A protein surface that mixes charged and greasy side chains poses a chemical problem: covering the hydrocarbon releases water favorably, but burying a charge is costly unless it finds a partner. The site considered here is such a surface, made of helices and neighboring loops on an HPr family phosphocarrier protein from Lentisphaerota. The binder is a 115-residue nanobody.

Target sequence: MASSKVRVRNPKGIHVRPAGLIVSSIKDYEGKVEVVGREGKRASLQSVLSLLSLGLAEGDEVTVEVDGPDAEKVCEELSELFARHFDFPQQ

Starting nanobody: QVQLVESGGGLVQAGGSLRLSCAASGFTVSSGAMYWYRQAPGKEREWVAAIFQYLKLTEYADSVKGRFTISRDNAKNTVYLQMNSLKPEDTAVYYCYVYPGGEYWGQGTQVTVSA

The predicted pose of the binder on its target:
Amino acid sequence: MASSKVRVRNPKGIHVRPAGLIVSSIKDYEGKVEVVGREGKRASLQSVLSLLSLGLAEGDEVTVEVDGPDAEKVCEELSELFARHFDFPQQ
Amino acid sequence: QVQLVESGGGLVQAGGSLRLSCAASGFTVSSGAMYWYRQAPGKEREWVAAIFQYLKLTEYADSVKGRFTISRDNAKNTVYLQMNSLKPEDTAVYYCYVYPGGEYWGQGTQVTVSA
Repeated sequence: MASSKVRVRNPKGIHVRPAGLIVSSIKDYEGKVEVVGREGKRASLQSVLSLLSLGLAEGDEVTVEVDGPDAEKVCEELSELFARHFDFPQQ
Repeated sequence: QVQLVESGGGLVQAGGSLRLSCAASGFTVSSGAMYWYRQAPGKEREWVAAIFQYLKLTEYADSVKGRFTISRDNAKNTVYLQMNSLKPEDTAVYYCYVYPGGEYWGQGTQVTVSA
């Protein structure tokens, strides 16, 4: 069991495109992956709709929870996805 | 301190190939995920490819899937982007990116694909 907190940094939040990538990244993972958003609301990362229901916006804190093989390192990699910039304004 | 240096860009004809390199220091490329992004003139920077160490997979944007391959060489602490079947719409500055401890970007390398 591993847990990590991270802040969403994507300017447009976790909309359908980043959500799809995140869910796809764990498609074949043999463990349980959940995230906790605002007000303790939970989503399974095995469902794009569940993840989208959290309404994660720029600046929101997300707790990623992983129970399975290499849980600590998988948790770290998934946290990086939630903090990833998918949408960049021009410099 | 993390530093990323891209190289391998250049001018190439449509249908050609290039291999980009991202040499890392202050960060071990096998310790987490590594990413390639690109930014065309007048457009938003967009994600191109990712390579995950512990999830054991690679992911690509739909526009490059089947043509680009991301890889890493742990001994050289370097990540590569092999770009095949290049198209003029692939013209952009290409950046490597990592997140551990903060956002880190390289300076970019220009790729220009002529018709």

All structures and binding effects described here come from computation, not measurement. Residues are numbered sequentially along each chain, not by an antibody scheme. Each step applies one or more mutations to the incumbent, the best design so far. The initial incumbent is the starting nanobody, which the modelling cannot place on the target with confidence.

The first step is Y35R, in CDR1, and as a result predicted affinity is neither gained nor lost. The arginine lies against target E80 and forms a salt bridge with it. The charges are complementary, but this pairing is apparently not enough to improve a binder with no settled position. Y35 stays.

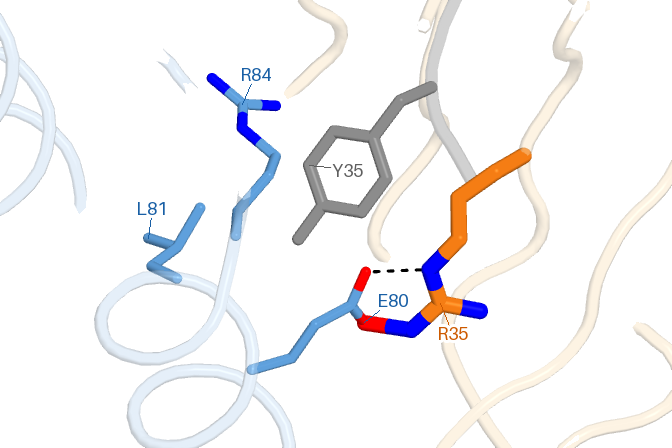
Y35R near target E80, L81 and R84, with the old side chain gray, the new one orange and target residues blue, as in all the close-ups. Here and below, any dashes link polar atoms that lie close in one sampled model; some don't hold up in repeat predictions, and the text doesn't count them.

Next comes Y99L, in CDR3, and the complex is predicted to be about as tight as the incumbent's. The leucine rests on target E80, where it can cover the hydrocarbon stem but offers nothing to the carboxylate. With no reliable pose for the original tyrosine, there are no earlier contacts to compare. The mutation is set aside.

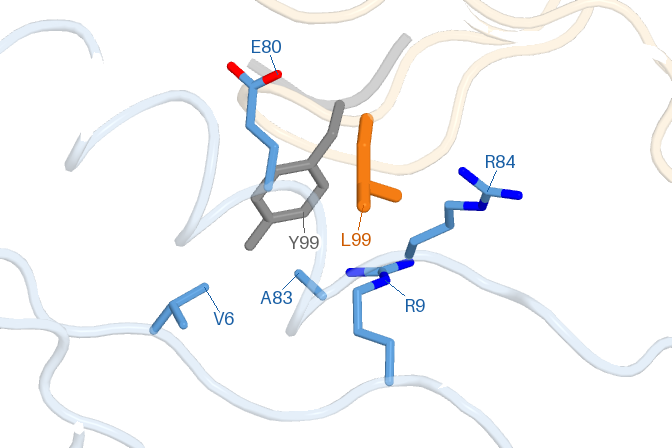
Y99L with target V6, R9, E80, A83 and R84.

Once L57K is introduced in CDR2, the nanobody becomes a far tighter binder in the prediction. The lysine runs along target S24 and S25 and ends in a salt bridge with target D28. Leucine could supply a hydrocarbon surface but not the terminal charge, so this pairing plausibly helps fix the binder in one orientation. The L57K variant becomes the incumbent.

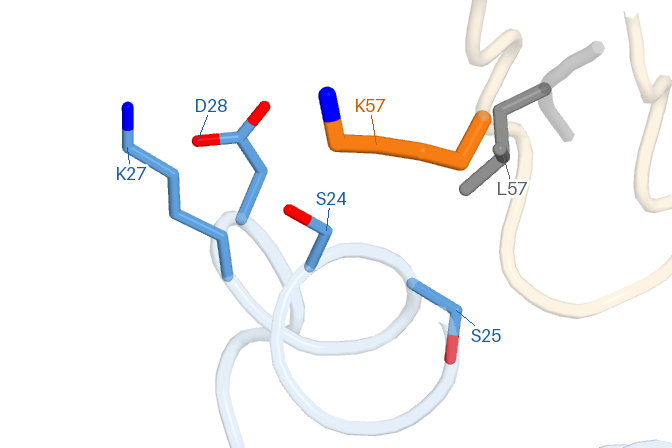
L57K with target S24, S25, K27 and D28.

The following step tests Y99E, and the variant is predicted to bind less strongly than the incumbent. Y99 hydrogen-bonds to target R9 and lies across target E80, A83 and R84. The glutamate instead forms salt bridges with R9 and R84 and a hydrogen bond to the backbone of target H85, while binder L55 gains contact with target L78.

That sounds attractive, but the contacts with E80 and A83 disappear, and binder E103 loses its own hydrogen bond to the H85 backbone. One reading is that two binder glutamates now compete for the same small region. The incumbent is unchanged.

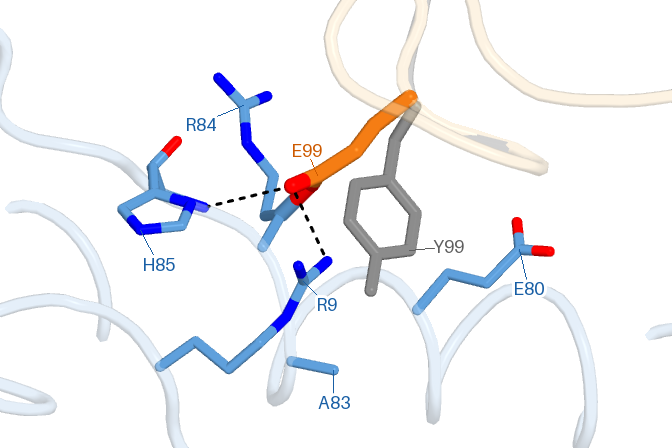
Y99E with target R9, E80, A83, R84 and H85.

As a result of G32H, E59I, Y99E and E103M together, predicted affinity is gained. In CDR1, G32 only grazes target E77, whereas the histidine reaches target E80 and hydrogen-bonds to it. In CDR2, I59 covers target L21 and S24 as E59 did, but without putting a charge beside a leucine.

In CDR3, E99 takes over the former role of E103, with a salt bridge to target R9 and hydrogen bonds to the side chain and backbone of target H85. M103 settles against target H85 and F88, and the backbone of binder G101 bonds to R9. Elsewhere L55 gains target L78, while binder E44, F52 and P100 lose contact with target P89, L21 and E80, respectively.

Removing the competing glutamate may be what lets Y99E fit here, although no single mutation can be given the credit. All four are carried forward.

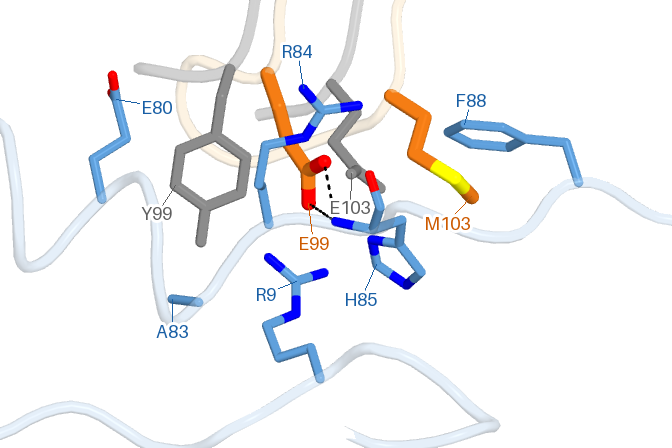
Y99E and E103M with target R9, E80, A83, R84, H85 and F88.

With E99T, the modelled complex is far less tight than the incumbent's. Threonine is short and uncharged, and it merely brushes target E80 and R84, giving up the links to target R9 and H85. The bonds from binder G101 to R9 and from binder H32 to E80 also vanish. In this background, E99 appears to steady its neighbors as well as making its own contacts, and it is retained.

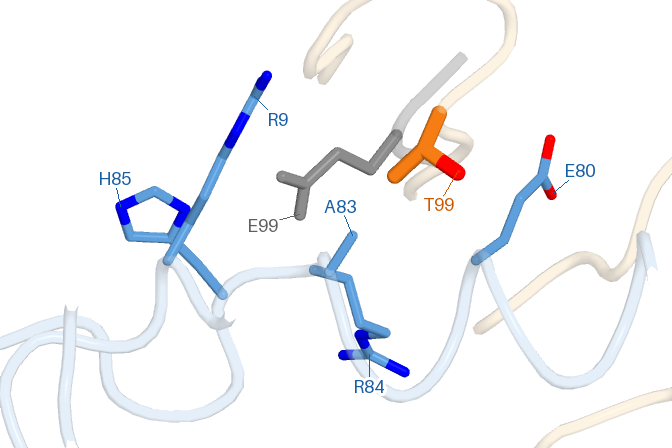
E99T with target R9, E80, A83, R84 and H85.

Once Y54F is introduced in CDR2, the nanobody is predicted to be neither a tighter nor a weaker binder. Either ring lies on target K73, V74 and E77, and the binder backbone here keeps its hydrogen bond to E77. The tyrosine hydroxyl seems dispensable, but removing it brings no clear benefit, so the incumbent stands.

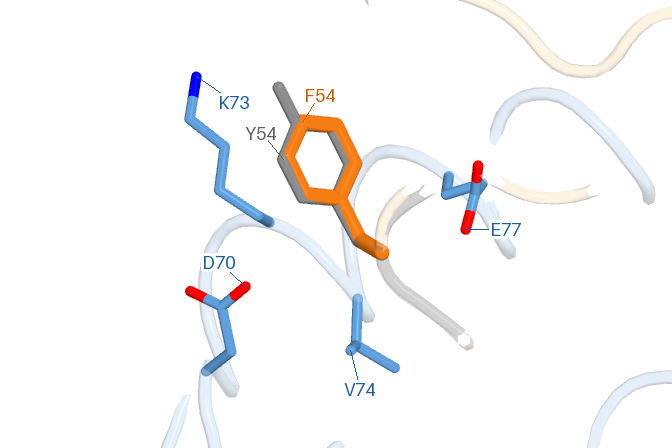
Y54F with target D70, K73, V74 and E77.

The next variant combines Y97I and E99W in CDR3, and it is predicted to bind far less strongly than the incumbent. Y97 spans target R84 and F88, while isoleucine reaches only F88. W99 still covers target R84 and H85 but has neither the salt bridge to target R9 nor the hydrogen bonds to H85. Binder G101 also lets go of R9, and H32 no longer rests against target E80.

A new contact between binder R45 and F88 does not make up the difference. The blame cannot be divided, though the result agrees with E99T in suggesting a need for the carboxylate. Both mutations are dropped.

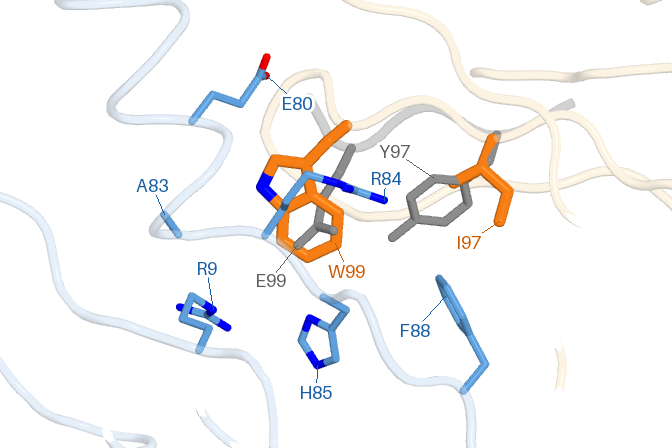
E99W and Y97I with target R9, E80, A83, R84, H85 and F88.

As a result of Y35W, F52M, Y54V and G101D, a great deal of predicted affinity is lost. W35 adds target L21 and L81 to the existing contact with target R84, while M52 and V54 touch the same residues as the rings they replace. D101 makes no lasting contact, so the glycine's backbone bond to target R9 is gone, and binder H32 disengages from target E80.

An acid near an arginine does not guarantee a salt bridge, and glycine may permit a loop shape that aspartate resists. The smaller CDR2 side chains may also fit less snugly. None of the four is kept.

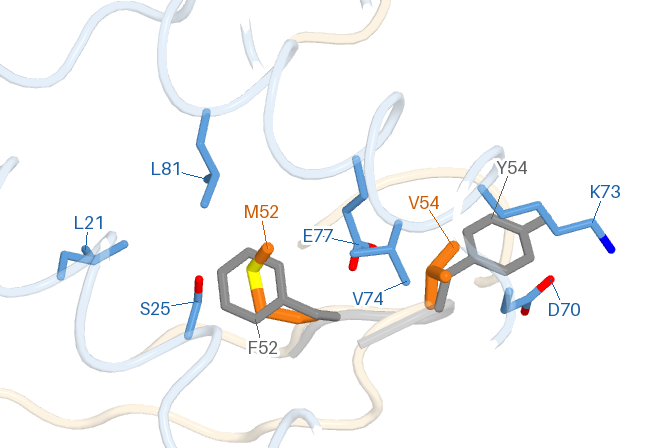
Y54V and F52M with target L21, S25, D70, K73, V74, E77 and L81.

When V29F and Y54F are made together, the complex is predicted to be tighter than the incumbent's. F54 again preserves the tyrosine's contacts, and binder position 29, in CDR1, has no persistent contact with the target as either valine or phenylalanine. Because Y54F alone was neutral, the gain points to V29F or to the combination. The contacts do not explain it, though an effect on the shape of CDR1 is conceivable. This variant becomes the incumbent.

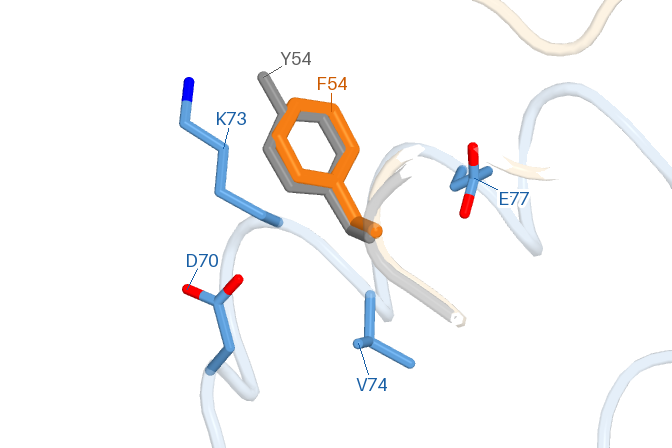
Y54F with target D70, K73, V74 and E77.

Once Y35N, F52L, F54T and L55R are introduced, the nanobody becomes a much weaker binder in the prediction. L55 had nestled among target S25, I26, Y29, V74 and L78, with its backbone bonded to target E77. The arginine manages only a hydrogen bond to the S25 backbone. T54 adds a hydrogen bond to E77 but abandons target K73 and V74, while L52 keeps the phenylalanine's partners.

N35 hydrogen-bonds to target R84, which binder Y97 no longer covers. Binder Q53 gains contacts with target E77 and E80, and I59 with S25. The likely lesson is that added polar contacts do not repay the emptying of a hydrophobic pocket, although the mutations are not separated. The set is rejected.

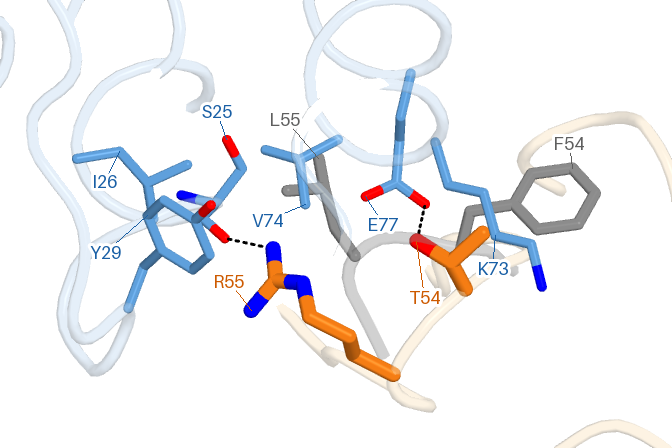
L55R and F54T with target S25, I26, Y29, K73, V74 and E77, the old binder laid onto the new pose.

Binding is then assessed for F52N with I59H, and the variant is predicted to bind far less strongly than the incumbent. F52 had covered target S25, E77 and L81, and I59 had covered target L21 and S24. The variant can no longer be placed reliably, so its contacts cannot be read. Both mutations put polar groups where target leucines were shielded, which is a plausible cause. F52 and I59 stay.

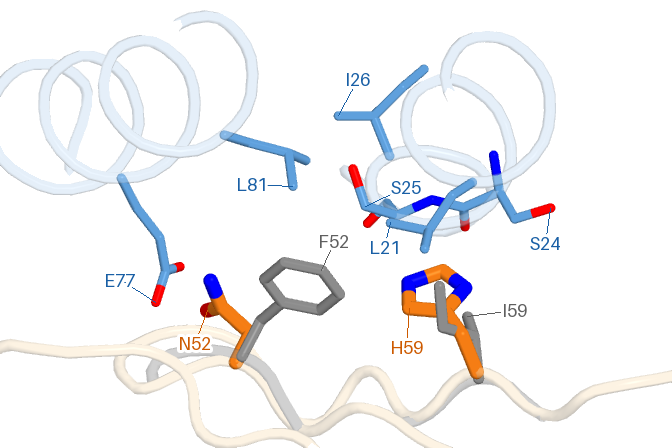
I59H and F52N with target L21, S24, S25, I26, E77 and L81, the variant laid onto the earlier design's pose.

As a result of E99Q and G101S, predicted affinity falls sharply. Glutamine is nearly the shape of glutamate, and it still lies on target R84 and bonds to the backbone of target A83 and H85. It cannot form the salt bridge to target R9, however, and S101 only skims that arginine where the glycine backbone bonded to it. Losing both holds on R9 probably accounts for the drop, and neither mutation is adopted.

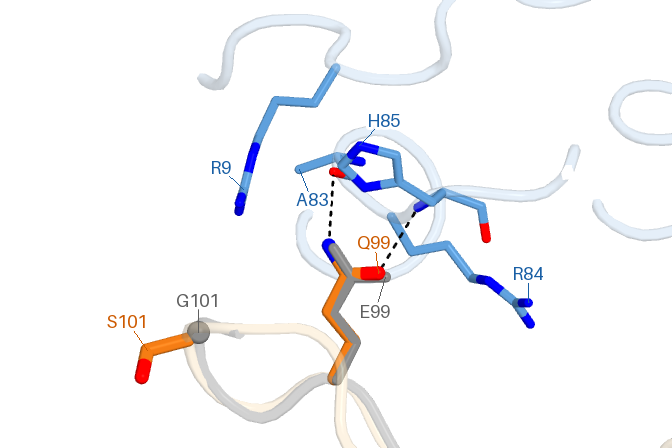
E99Q and G101S with target R9, A83, R84 and H85.

With A33F and F52Y, the complex is predicted to be far less tight than the incumbent's. A33, in CDR1, scarcely meets target E77 and E80, whereas phenylalanine presses on both and on target L81. Y52 keeps target S25 and L81 but loses E77. Binder F54 slips off target V74, although Y35 gains a hydrogen bond to target R84. The added bulk may be pushing CDR2 out of position, and the incumbent remains.

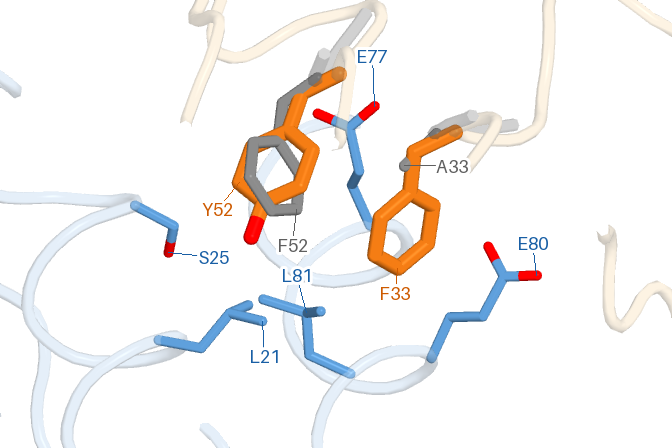
F52Y and A33F with target L21, S25, E77, E80 and L81.

Once A33F is paired with Y97F, the nanobody is predicted to be a much weaker binder. F33 again meets target E77, E80 and L81, and F97 retains the tyrosine's contacts with target R84 and F88. No lost contact explains the result. A33F is common to this step and the previous one, which suggests crowding or poorly compensated burial of the target's acids, but it has not been tested alone. Both mutations are discarded.

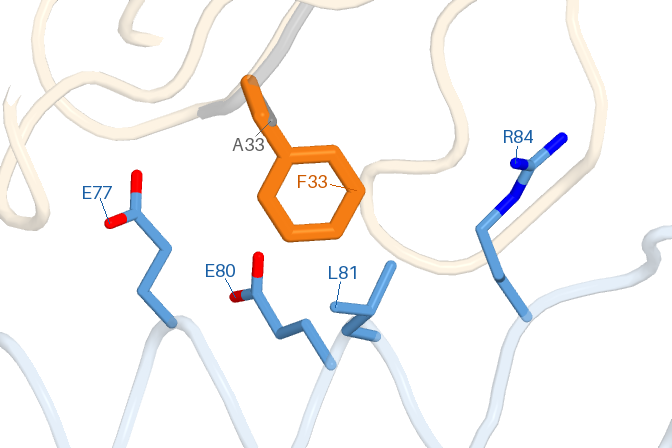
A33F with target E77, E80, L81 and R84.

Binding is next assessed for Y35I, and the variant is predicted to bind far less strongly than the incumbent. Isoleucine still touches target R84, as the tyrosine did, but binder framework residue Y37 loses its hydrogen bond to that arginine. Y35 may hold R84 where its neighbor can reach it, a job that the shorter, branched side chain does poorly. Y35 is kept.

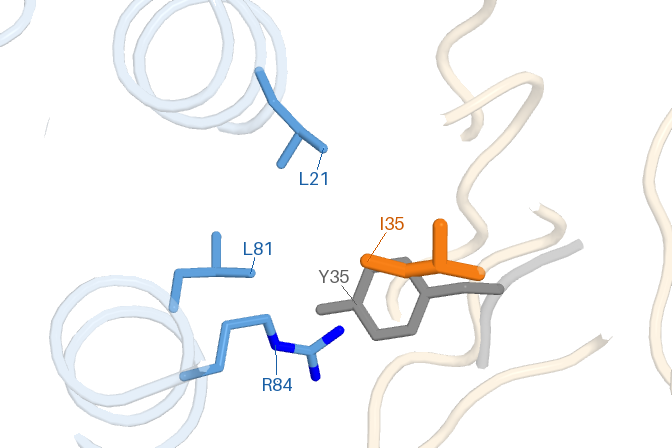
Y35I with target L21, L81 and R84.

The best design overall is therefore the one produced by the V29F and Y54F step, which also carries G32H, L57K, E59I, Y99E and E103M. It has a confidently modelled interface and is predicted to bind far better than the starting nanobody.

Final nanobody: QVQLVESGGGLVQAGGSLRLSCAASGFTFSSHAMYWYRQAPGKEREWVAAIFQFLKKTIYADSVKGRFTISRDNAKNTVYLQMNSLKPEDTAVYYCYVEPGGMYWGQGTQVTVSA

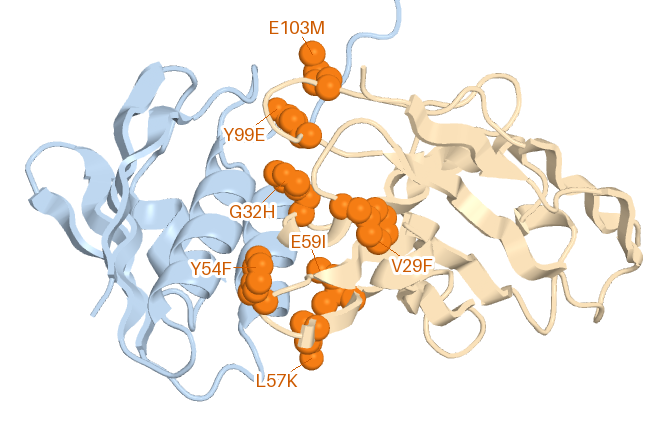
The whole final complex, with the target pale blue, the binder pale orange and the side chains that differ from the start as orange spheres.

The predictions favor a binder that pairs specific target charges and covers the hydrocarbon between them. A lysine at binder position 57 pairs with target D28. A glutamate at 99 engages target R9 and H85, in a setting with glycine at 101 and an uncharged methionine at 103. H32 supplies a hydrogen bond to target E80.

In CDR2, the predictions favor nonpolar side chains: F52 over target L81, phenylalanine or tyrosine at 54 over target K73 and V74, L55 in the pocket lined by target I26, Y29, V74 and L78, and I59 beside framework W47 on target L21. The backbone at binder positions 53 to 55 hydrogen-bonds to target E77. Binder Y35, Y37, Y97 and W105 provide aromatic surfaces around target R84 and F88, and F29 appears helpful without a steady contact of its own.

In this arrangement, the predictions argue against removing the charge at 99 or replacing Y35 with isoleucine. On the weaker evidence of combined mutations, they also disfavor acids at both 99 and 103, a side chain at 101, a bulky residue at 33, and polar replacements at 52, 54, 55 and 59 that leave the target's hydrophobic surface poorly covered.